# Shaping a minibinder to an archaeal acetyltransferase

A tyrosine set between two prolines marks this site on the ribosomal-protein-alanine N-acetyltransferase from Hadesarchaea archaeon. Nothing was measured here: both the structures and the changes in binding came from prediction.

The target sequence: MVVVKEIKVINLKEEDLQEVMELGYKCFPDPYPLSLLEHLYKSDPQGFFGVKMDGKLVGYLICTMRWGGIGHILSIAVDPEYRRRGVGRALIQRALERLRKEGATAVRLEARKSNLGARAFYSVLGFKEERELPHYYEDGETAVLMWYTYPT

The 63-residue starting binder: MSEFEELKKIVKPIIKKYKKSGNSPSDFSALFNEAEKVAKKSGIEFSKDLRVEVRVLIKMFLD

The predicted pose of the binder on its target:
């Protein structure tokens, strides 16, 4: 049996946003620019979660509360060299915990239609696919809208 | 006024108009293209970074 190492999720600080941007550039063709990260952080500093290993940011998640009891996971990234170690799961579980405490009854996210791995990953975590958002991404790809509903 | 606040002033009315019409958009690009058109009339050209910001603003207000 392989012992799973405990993943420590932290609240990110404003000085971490440069590393968030750099990790986003490593993971996405359309990463969030620093100006957007700064605005989102000032609007909700408690919505920025990260995982550091060896002093390096290896994963982040950005979420926010919407009106009507809706949480929204805006972006999540895990360094490709650190994948399959539970980082993504830990980030999402921490975000779902925070959003529940803030009064969310449901949480939404979007995934690229072609990213079958991410869609399967979110499904394992309890997200359900609802509908498509055609031409959502800059390159014209469709997004799949997914929802998590807290157990009663 | 900051660039982000200017973009919000462009995006919010477009979303409000869409919601009032009761029509579902056939695709997300229609909302984005309208925002770009309005921005051009105001002298704002969308850089690569601005395109990301606008898309994020649209998804945050669309729900």
């Amino acid at each position: 049996m392989v012992v799973v190492k405990e993943i420590k999720v932290i609240n990110l600080k404003e000085e971490d946003l440069q590393e968030v941007m750099e990790l986003g550039y490593k993971c996405f063709p359309d990463p969030y620019p620093l100006s957007l990260l700064e605005h989102l952080y000032k609007s909700d500093p408690q919505g920025f979660f990260g995982v550091k290993m060896d002093g390096k940011l290896v994963g982040y998640l950005i979420c926010t509360m919407r009106w009507g009891g809706i949480g929204h996971i805006l972006s999540i990234a895990v360094d490709p060299e650190y994948r399959r170690r539970g980082v993504g799961r830990a980030l999402i579980q921490r975000a779902l915990e925070r959003l529940r405490k803030e009064g969310a009854t449901a949480v939404r996210l979007e995934a690229r239609k072609s990213n079958l791995g991410a869609r399967a990953f979110y499904s394992v975590l309890g997200f359900k696919e609802e509908r498509e958002l055609p031409h959502y991404y800059e390159d014209g790809e469709t997004a799949v809208l997914m929802w998590y509903t807290y157990p009663t | 006024m900051s660039e982000f606040e200017e973009l919000k002033k462009i995006v919010k009315p477009i979303i409000k108009k869409y919601k009032k019409s009761g029509n579902s958009p056939s695709d997300f690009s229609a909302l984005f293209n309208e925002a770009e058109k309005v921005a051009k009339k105001s002298g704002i050209e969308f850089s690569k970074d601005l395109r990301v910001e606008v898309r994020v603003l649209i998804k945050m207000f669309l729900d």

That tyrosine, Y32, lay beside a target helix bearing S35, L36 and H39, with the loop from H135 to E138 forming another part of the site. The binder met both mainly through its third helix. Each variant was built on the current lead, the best design so far, and its substitutions were kept only if it improved on that lead.

## F4M/D49P

F4M/D49P made for a worse predicted binder. M4, in the first helix, still lay against target L36 and H39, and P49, in the third, still met target P33. The binder's K8 gained a hydrogen bond to H39, while its K59 lost a salt bridge to target E110. Losing the aromatic ring or the aspartate could have been responsible.

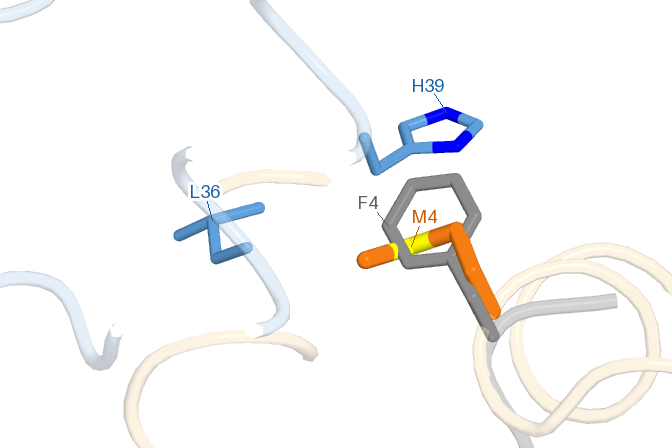
F4M beside target L36 and H39, with the old side chain gray, the new one orange and target residues blue. Here and below, any dashes link polar atoms that lie close in one sampled model; the text follows the consensus of the predictions, so the two can differ.

## F4L/S26L

Carrying F4L/S26L, the binder was predicted to bind less well than the current lead. L4 kept target H39 but no longer reached L36, although L26, in a loop, found target L133. The binder's K8 and K59 changed as before. Both variants fitted a preference for a ring at position 4, without isolating it.

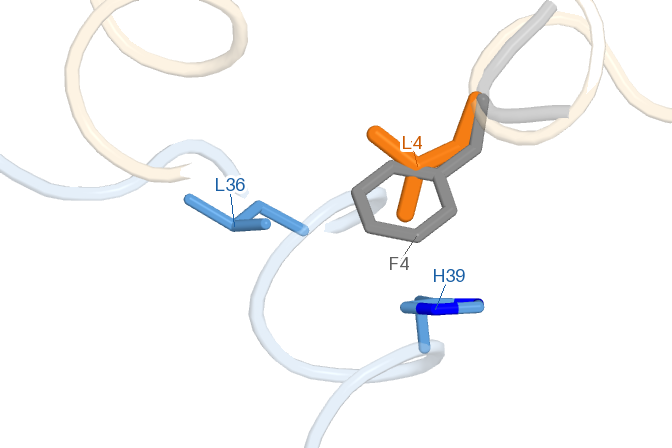
F4L with target L36 and H39.

## D49M/E53S

The model rated D49M/E53S a far worse binder and could not place it reliably. In the lead, D49 and E53 both rested against target P33, and E53 also touched L36 and hydrogen-bonded to S35. Serine was probably too short to span that surface, though the loss of D49 may have mattered as much.

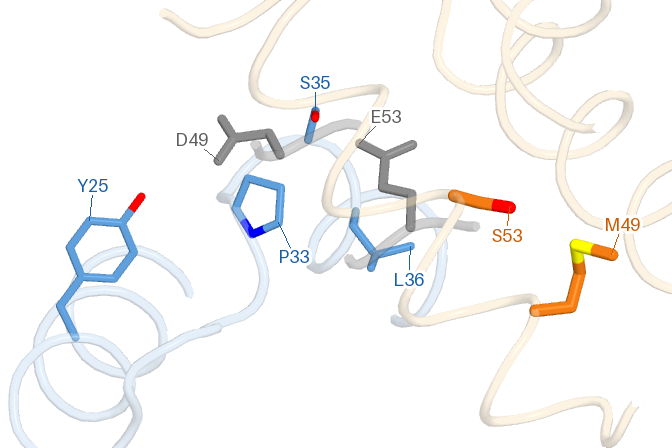
E53S and D49M near target P33, S35 and L36.

## D49S/R51K

With D49S/R51K, the predicted interaction was badly undermined, leaving no trustworthy arrangement of the chains. The binder's R51 had formed a salt bridge with target E138. Lysine kept the charge but lacked arginine's broad hydrogen-bonding group, and the aspartate beside target P33 was again missing.

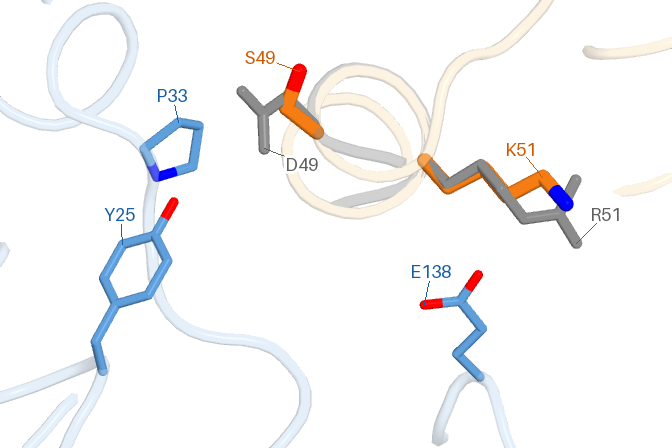
D49S and R51K with target P33 and E138.

## F28Y/V56A

Predicted affinity for F28Y/V56A went down. Y28, in the second helix, preserved the phenylalanine's contacts with target P134 and Y136 and added L133. A56, however, only grazed target Y32 and L36, against which valine had fitted. Thinning that hydrophobic contact seemed the likelier cause.

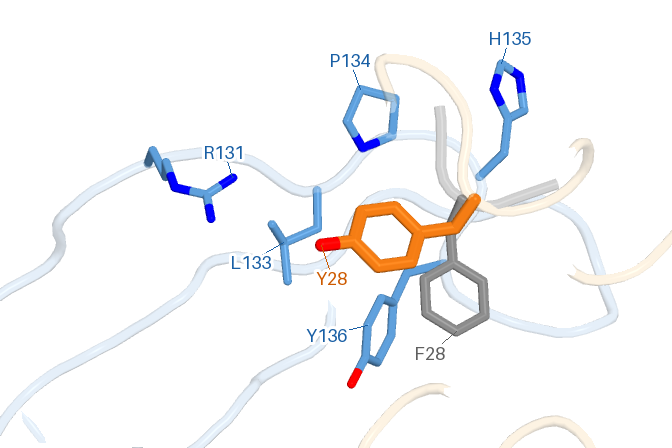
F28Y among target L133, P134 and Y136.

## V52F/K59T

V52F/K59T gave a much poorer binder in the prediction, and its position on the target shifted. K59 had hydrogen-bonded to target Y32, Y136 and the L74 backbone, touched H72 and paired with E110; threonine retained only a contact with Y136. F52 exchanged target D30 and P33 for L36, and the binder's D49 and R51 lost contacts. Both the added bulk and the shorter reach plausibly hurt.

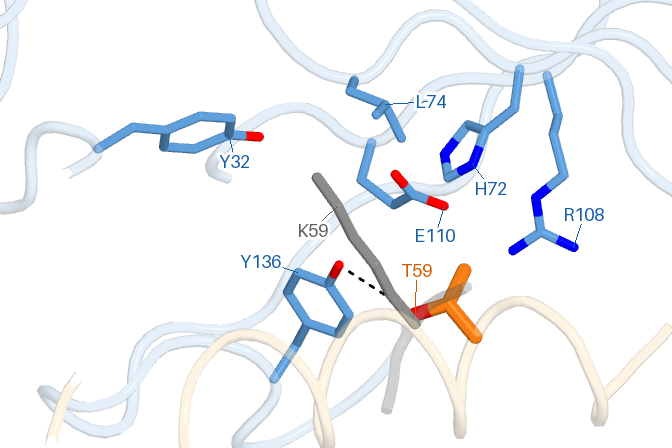
K59T with target Y32, H72, L74, E110 and Y136.

## E53Y/D63Y

With E53Y/D63Y, the binder was expected to bind much like the current lead, so neither substitution was kept. Y53 reproduced the glutamate's contacts, suggesting that its charge was dispensable. At the C terminus, Y63 settled against target R108, R131 and L145 and hydrogen-bonded to R131, while the binder's M60 lost target L40. The larger footprint brought no evident benefit.

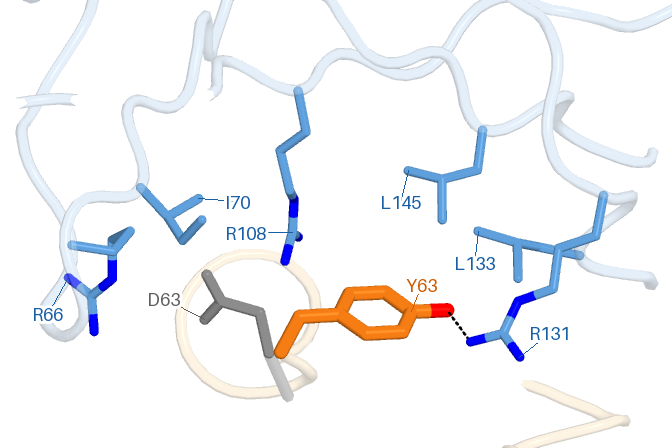
D63Y near target R108, R131 and L145.

## S29Q/D49W

S29Q/D49W scored as a far weaker predicted binder, with no dependable complex. S29 had touched target H135 from the second helix. Tryptophan at 49 may have crowded target P33, but methionine and small serine had also appeared in steep declines, so the loss of aspartate offered a simpler explanation.

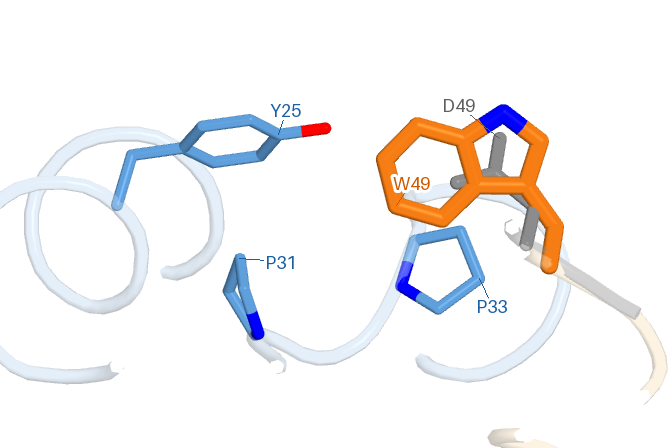
D49W near target Y25, P31 and P33.

## R55Y/F61W

R55Y/F61W severely weakened the modelled interaction, and the binder's placement became uncertain. R55 had tied the third helix to the target through a salt bridge to E138 and a hydrogen bond to the Y136 backbone. Tyrosine could not supply that charge. F61 had only brushed target R66, which made R55Y the stronger suspect.

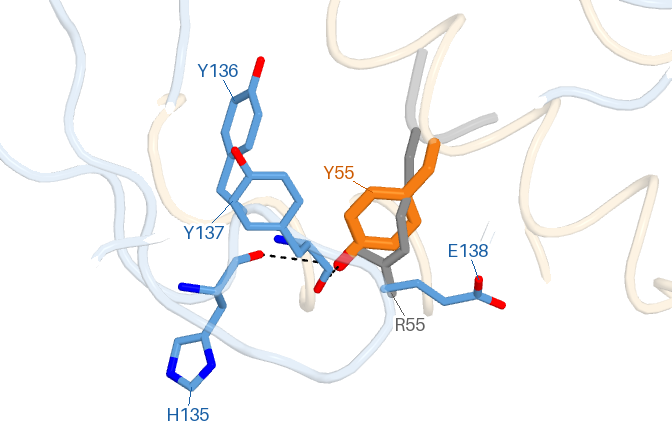
R55Y beside the target loop from H135 to E138.

## E5L/D63E

Predicted affinity fell for E5L/D63E. Before and after, binder position 5 only skimmed target H39, and position 63 only skimmed R66 and R108. The contacts did not explain the decline.

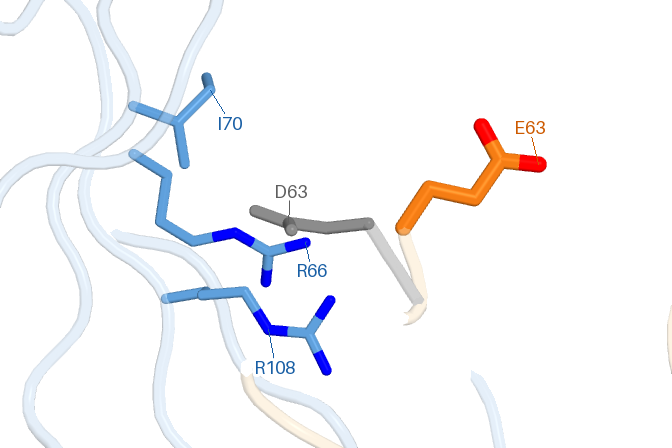
D63E near target R66 and R108.

## V52A/E53Q

V52A/E53Q produced a poorer predicted binder. Valine had nestled against target D30, Y32 and P33, whereas alanine reached only P33. Q53 kept target L36 but lost P33 and the S35 hydrogen bond. The binder's R55 also lost its salt bridge to E138, as though weaker packing had loosened the helix.

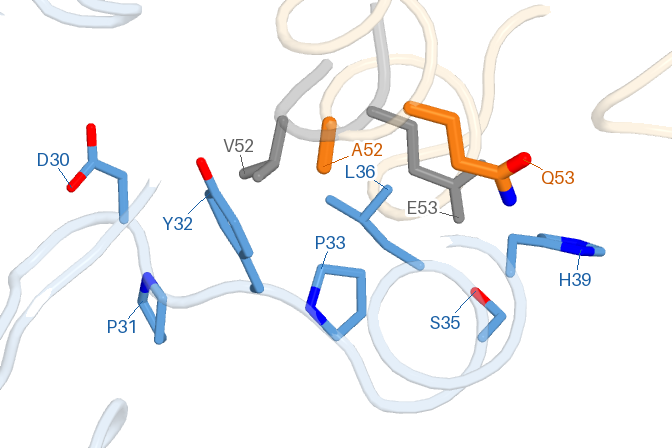
V52A and E53Q with target D30, Y32, P33, S35 and L36.

## R51Y/V52E

Bearing R51Y/V52E, the binder was predicted to bind far worse than the current lead and could not be positioned with confidence. Y51 removed a positive partner of target E138, and E52 put a carboxylate where valine had met target D30 and Y32. Repulsion and the cost of burying a charge were both plausible.

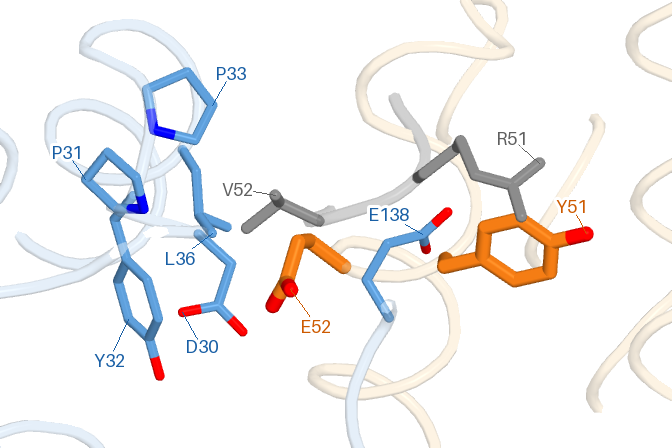
V52E and R51Y, laid onto the earlier design's pose, with target D30, Y32, P33 and E138.

## R51E/R55L

The prediction marked R51E/R55L as a much worse binder, again without a reliable complex. Both arginines that had paired with target E138 were gone, and one had become an acid. This supported a need for positive charge opposite that glutamate.

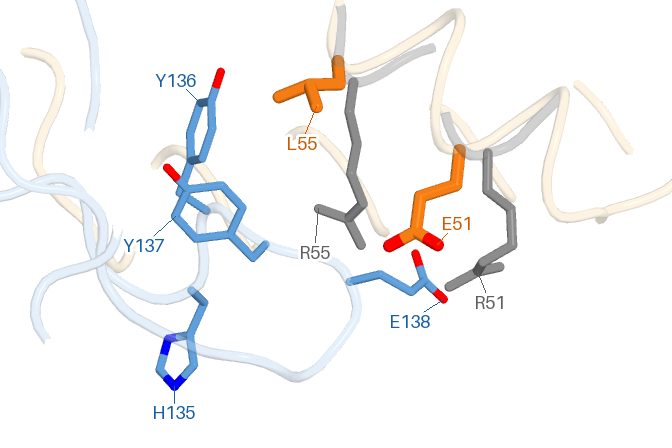
R55L and R51E, laid onto the earlier design's pose, with target Y136 and E138.

## F28M/S29Q

F28M/S29Q reinforced the predicted interaction and became the current lead. M28 stayed against target Y136 but lost the backbone hydrogen bond to P134, and Q29 kept H135. The binder's D63 gained a backbone hydrogen bond to target R108, while its K59 lost the E110 salt bridge, evidently not essential.

Flexible side chains may have fitted this loop better, though neither substitution could be credited alone. The presence of S29Q here pointed to D49W as the problem in their earlier pairing.

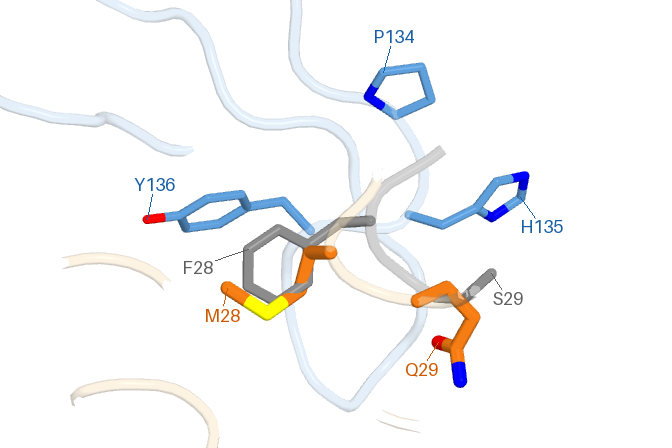
F28M and S29Q against target P134, H135 and Y136.

## Q29N/K59R

Predicted affinity for Q29N/K59R dropped. N29 still touched target H135. R59 kept the hydrogen bonds to target Y32 and the L74 backbone, added one to the I73 backbone and restored the E110 salt bridge, but neighboring M60 lost target L74. The bulkier arginine may have disturbed that packing, or the shorter amide may have fitted less well.

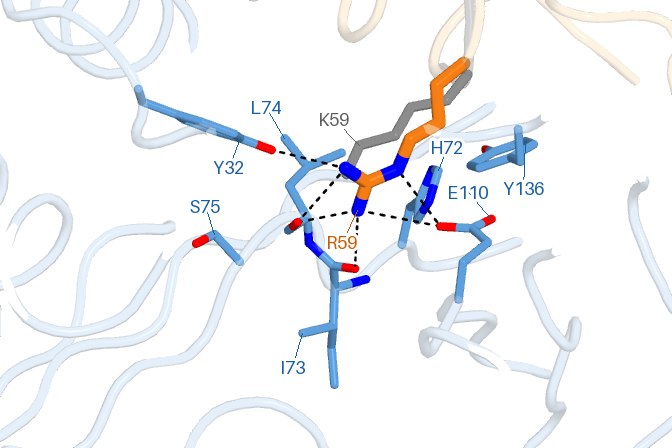
K59R among target Y32, I73, L74, E110 and Y136.

## S26P/L62I

S26P/L62I left predicted binding about unchanged and was not carried forward. Binder position 26 remained marginal, near target R131. I62 kept the backbone hydrogen bond to target R66 but lost R108 and Y136, and D63 also let go of R108. These peripheral contacts apparently contributed little.

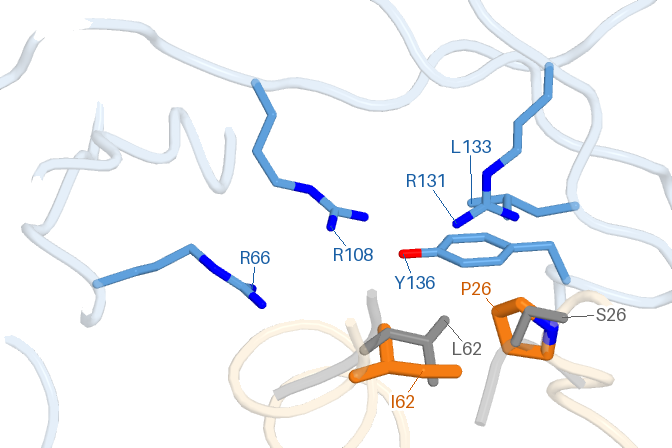
L62I and S26P with target R66, R108, R131 and Y136.

## F4Y/E53M

Carrying F4Y/E53M, the binder was predicted to outperform the current lead, and it took that place. Y4 kept a ring against target L36 and H39, and the binder's S2 gained a hydrogen bond to H39. M53 gave up the hydrogen bond to target S35 but lay across P33, S35 and L36. A long nonpolar side chain plausibly suited this largely hydrophobic patch, although the two substitutions were not separated.

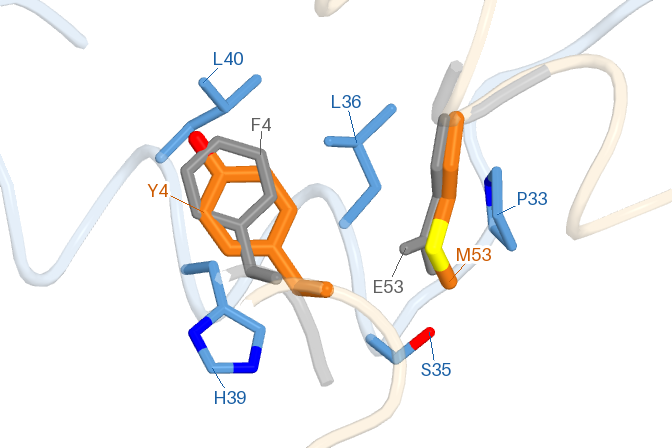
F4Y and E53M with target P33, S35, L36 and H39.

## S24G/D27Y

S24G/D27Y came out as a far worse predicted binder. Neither loop position held a persistent target contact before or after, and the only loss was the backbone hydrogen bond from binder M60 to target R66. The cause may have lain within the binder, since serine and aspartate often stabilize turns and helix starts.

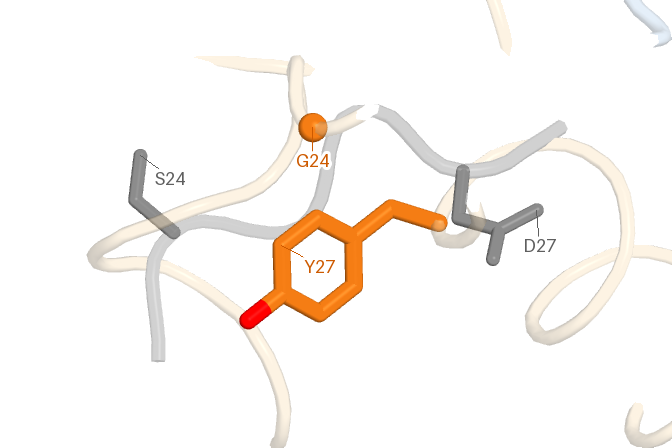
D27Y and S24G, with no target residue close enough to be drawn.

## D27Y/L62R

With D27Y/L62R, the predicted interaction was again greatly weakened. Y27 still made no lasting target contact. R62 kept the backbone hydrogen bond to target R66 but brought a positive charge close to R131. Repulsion may have contributed, yet D27Y was common to this decline and the previous one.

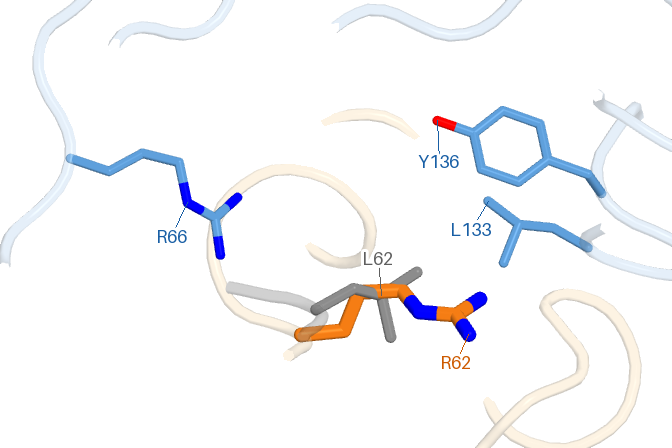
L62R with target R66, L133 and Y136.

## What the target wants

The best design carried F4Y/F28M/S29Q/E53M. It was predicted to bind far better than the starting binder, with a confidently modelled interface.

Its sequence: MSEYEELKKIVKPIIKKYKKSGNSPSDMQALFNEAEKVAKKSGIEFSKDLRVMVRVLIKMFLD

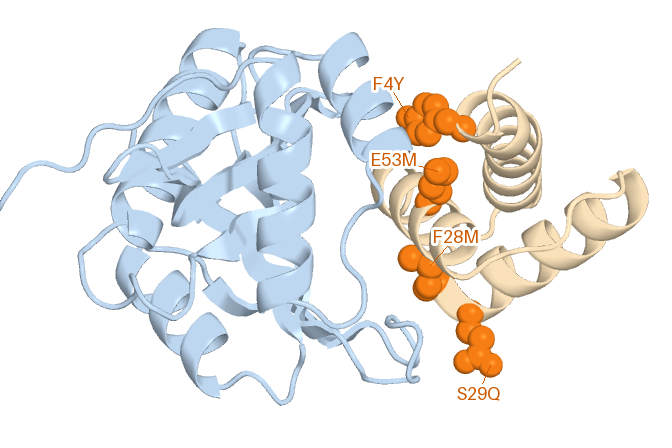
The final complex, with the target pale blue, the binder pale orange and side chains that differ from the start as orange spheres.

Because substitutions came in pairs, preferences at single positions remained inferences. The predictions favored an interface carried by the third helix, with valines at 52 and 56 against target Y32 and methionines at 53 and 60 covering P33, L36, L40 and L74. They favored arginines at 51 and 55 opposite target E138, and lysine at 59 reaching Y32 and the L74 backbone. Around that core, they favored an aromatic ring at 4 against target L36 and H39, and methionine and glutamine at 28 and 29 against Y136 and H135.

The changes to avoid, on these predictions, were shrinking either valine, putting bulk or an acid at 52, replacing the arginines or K59, and bringing positive charge near target R131. The binder's D49 and D27 also seemed best left alone: every variant that replaced either fared worse, despite their sparse contacts with the target.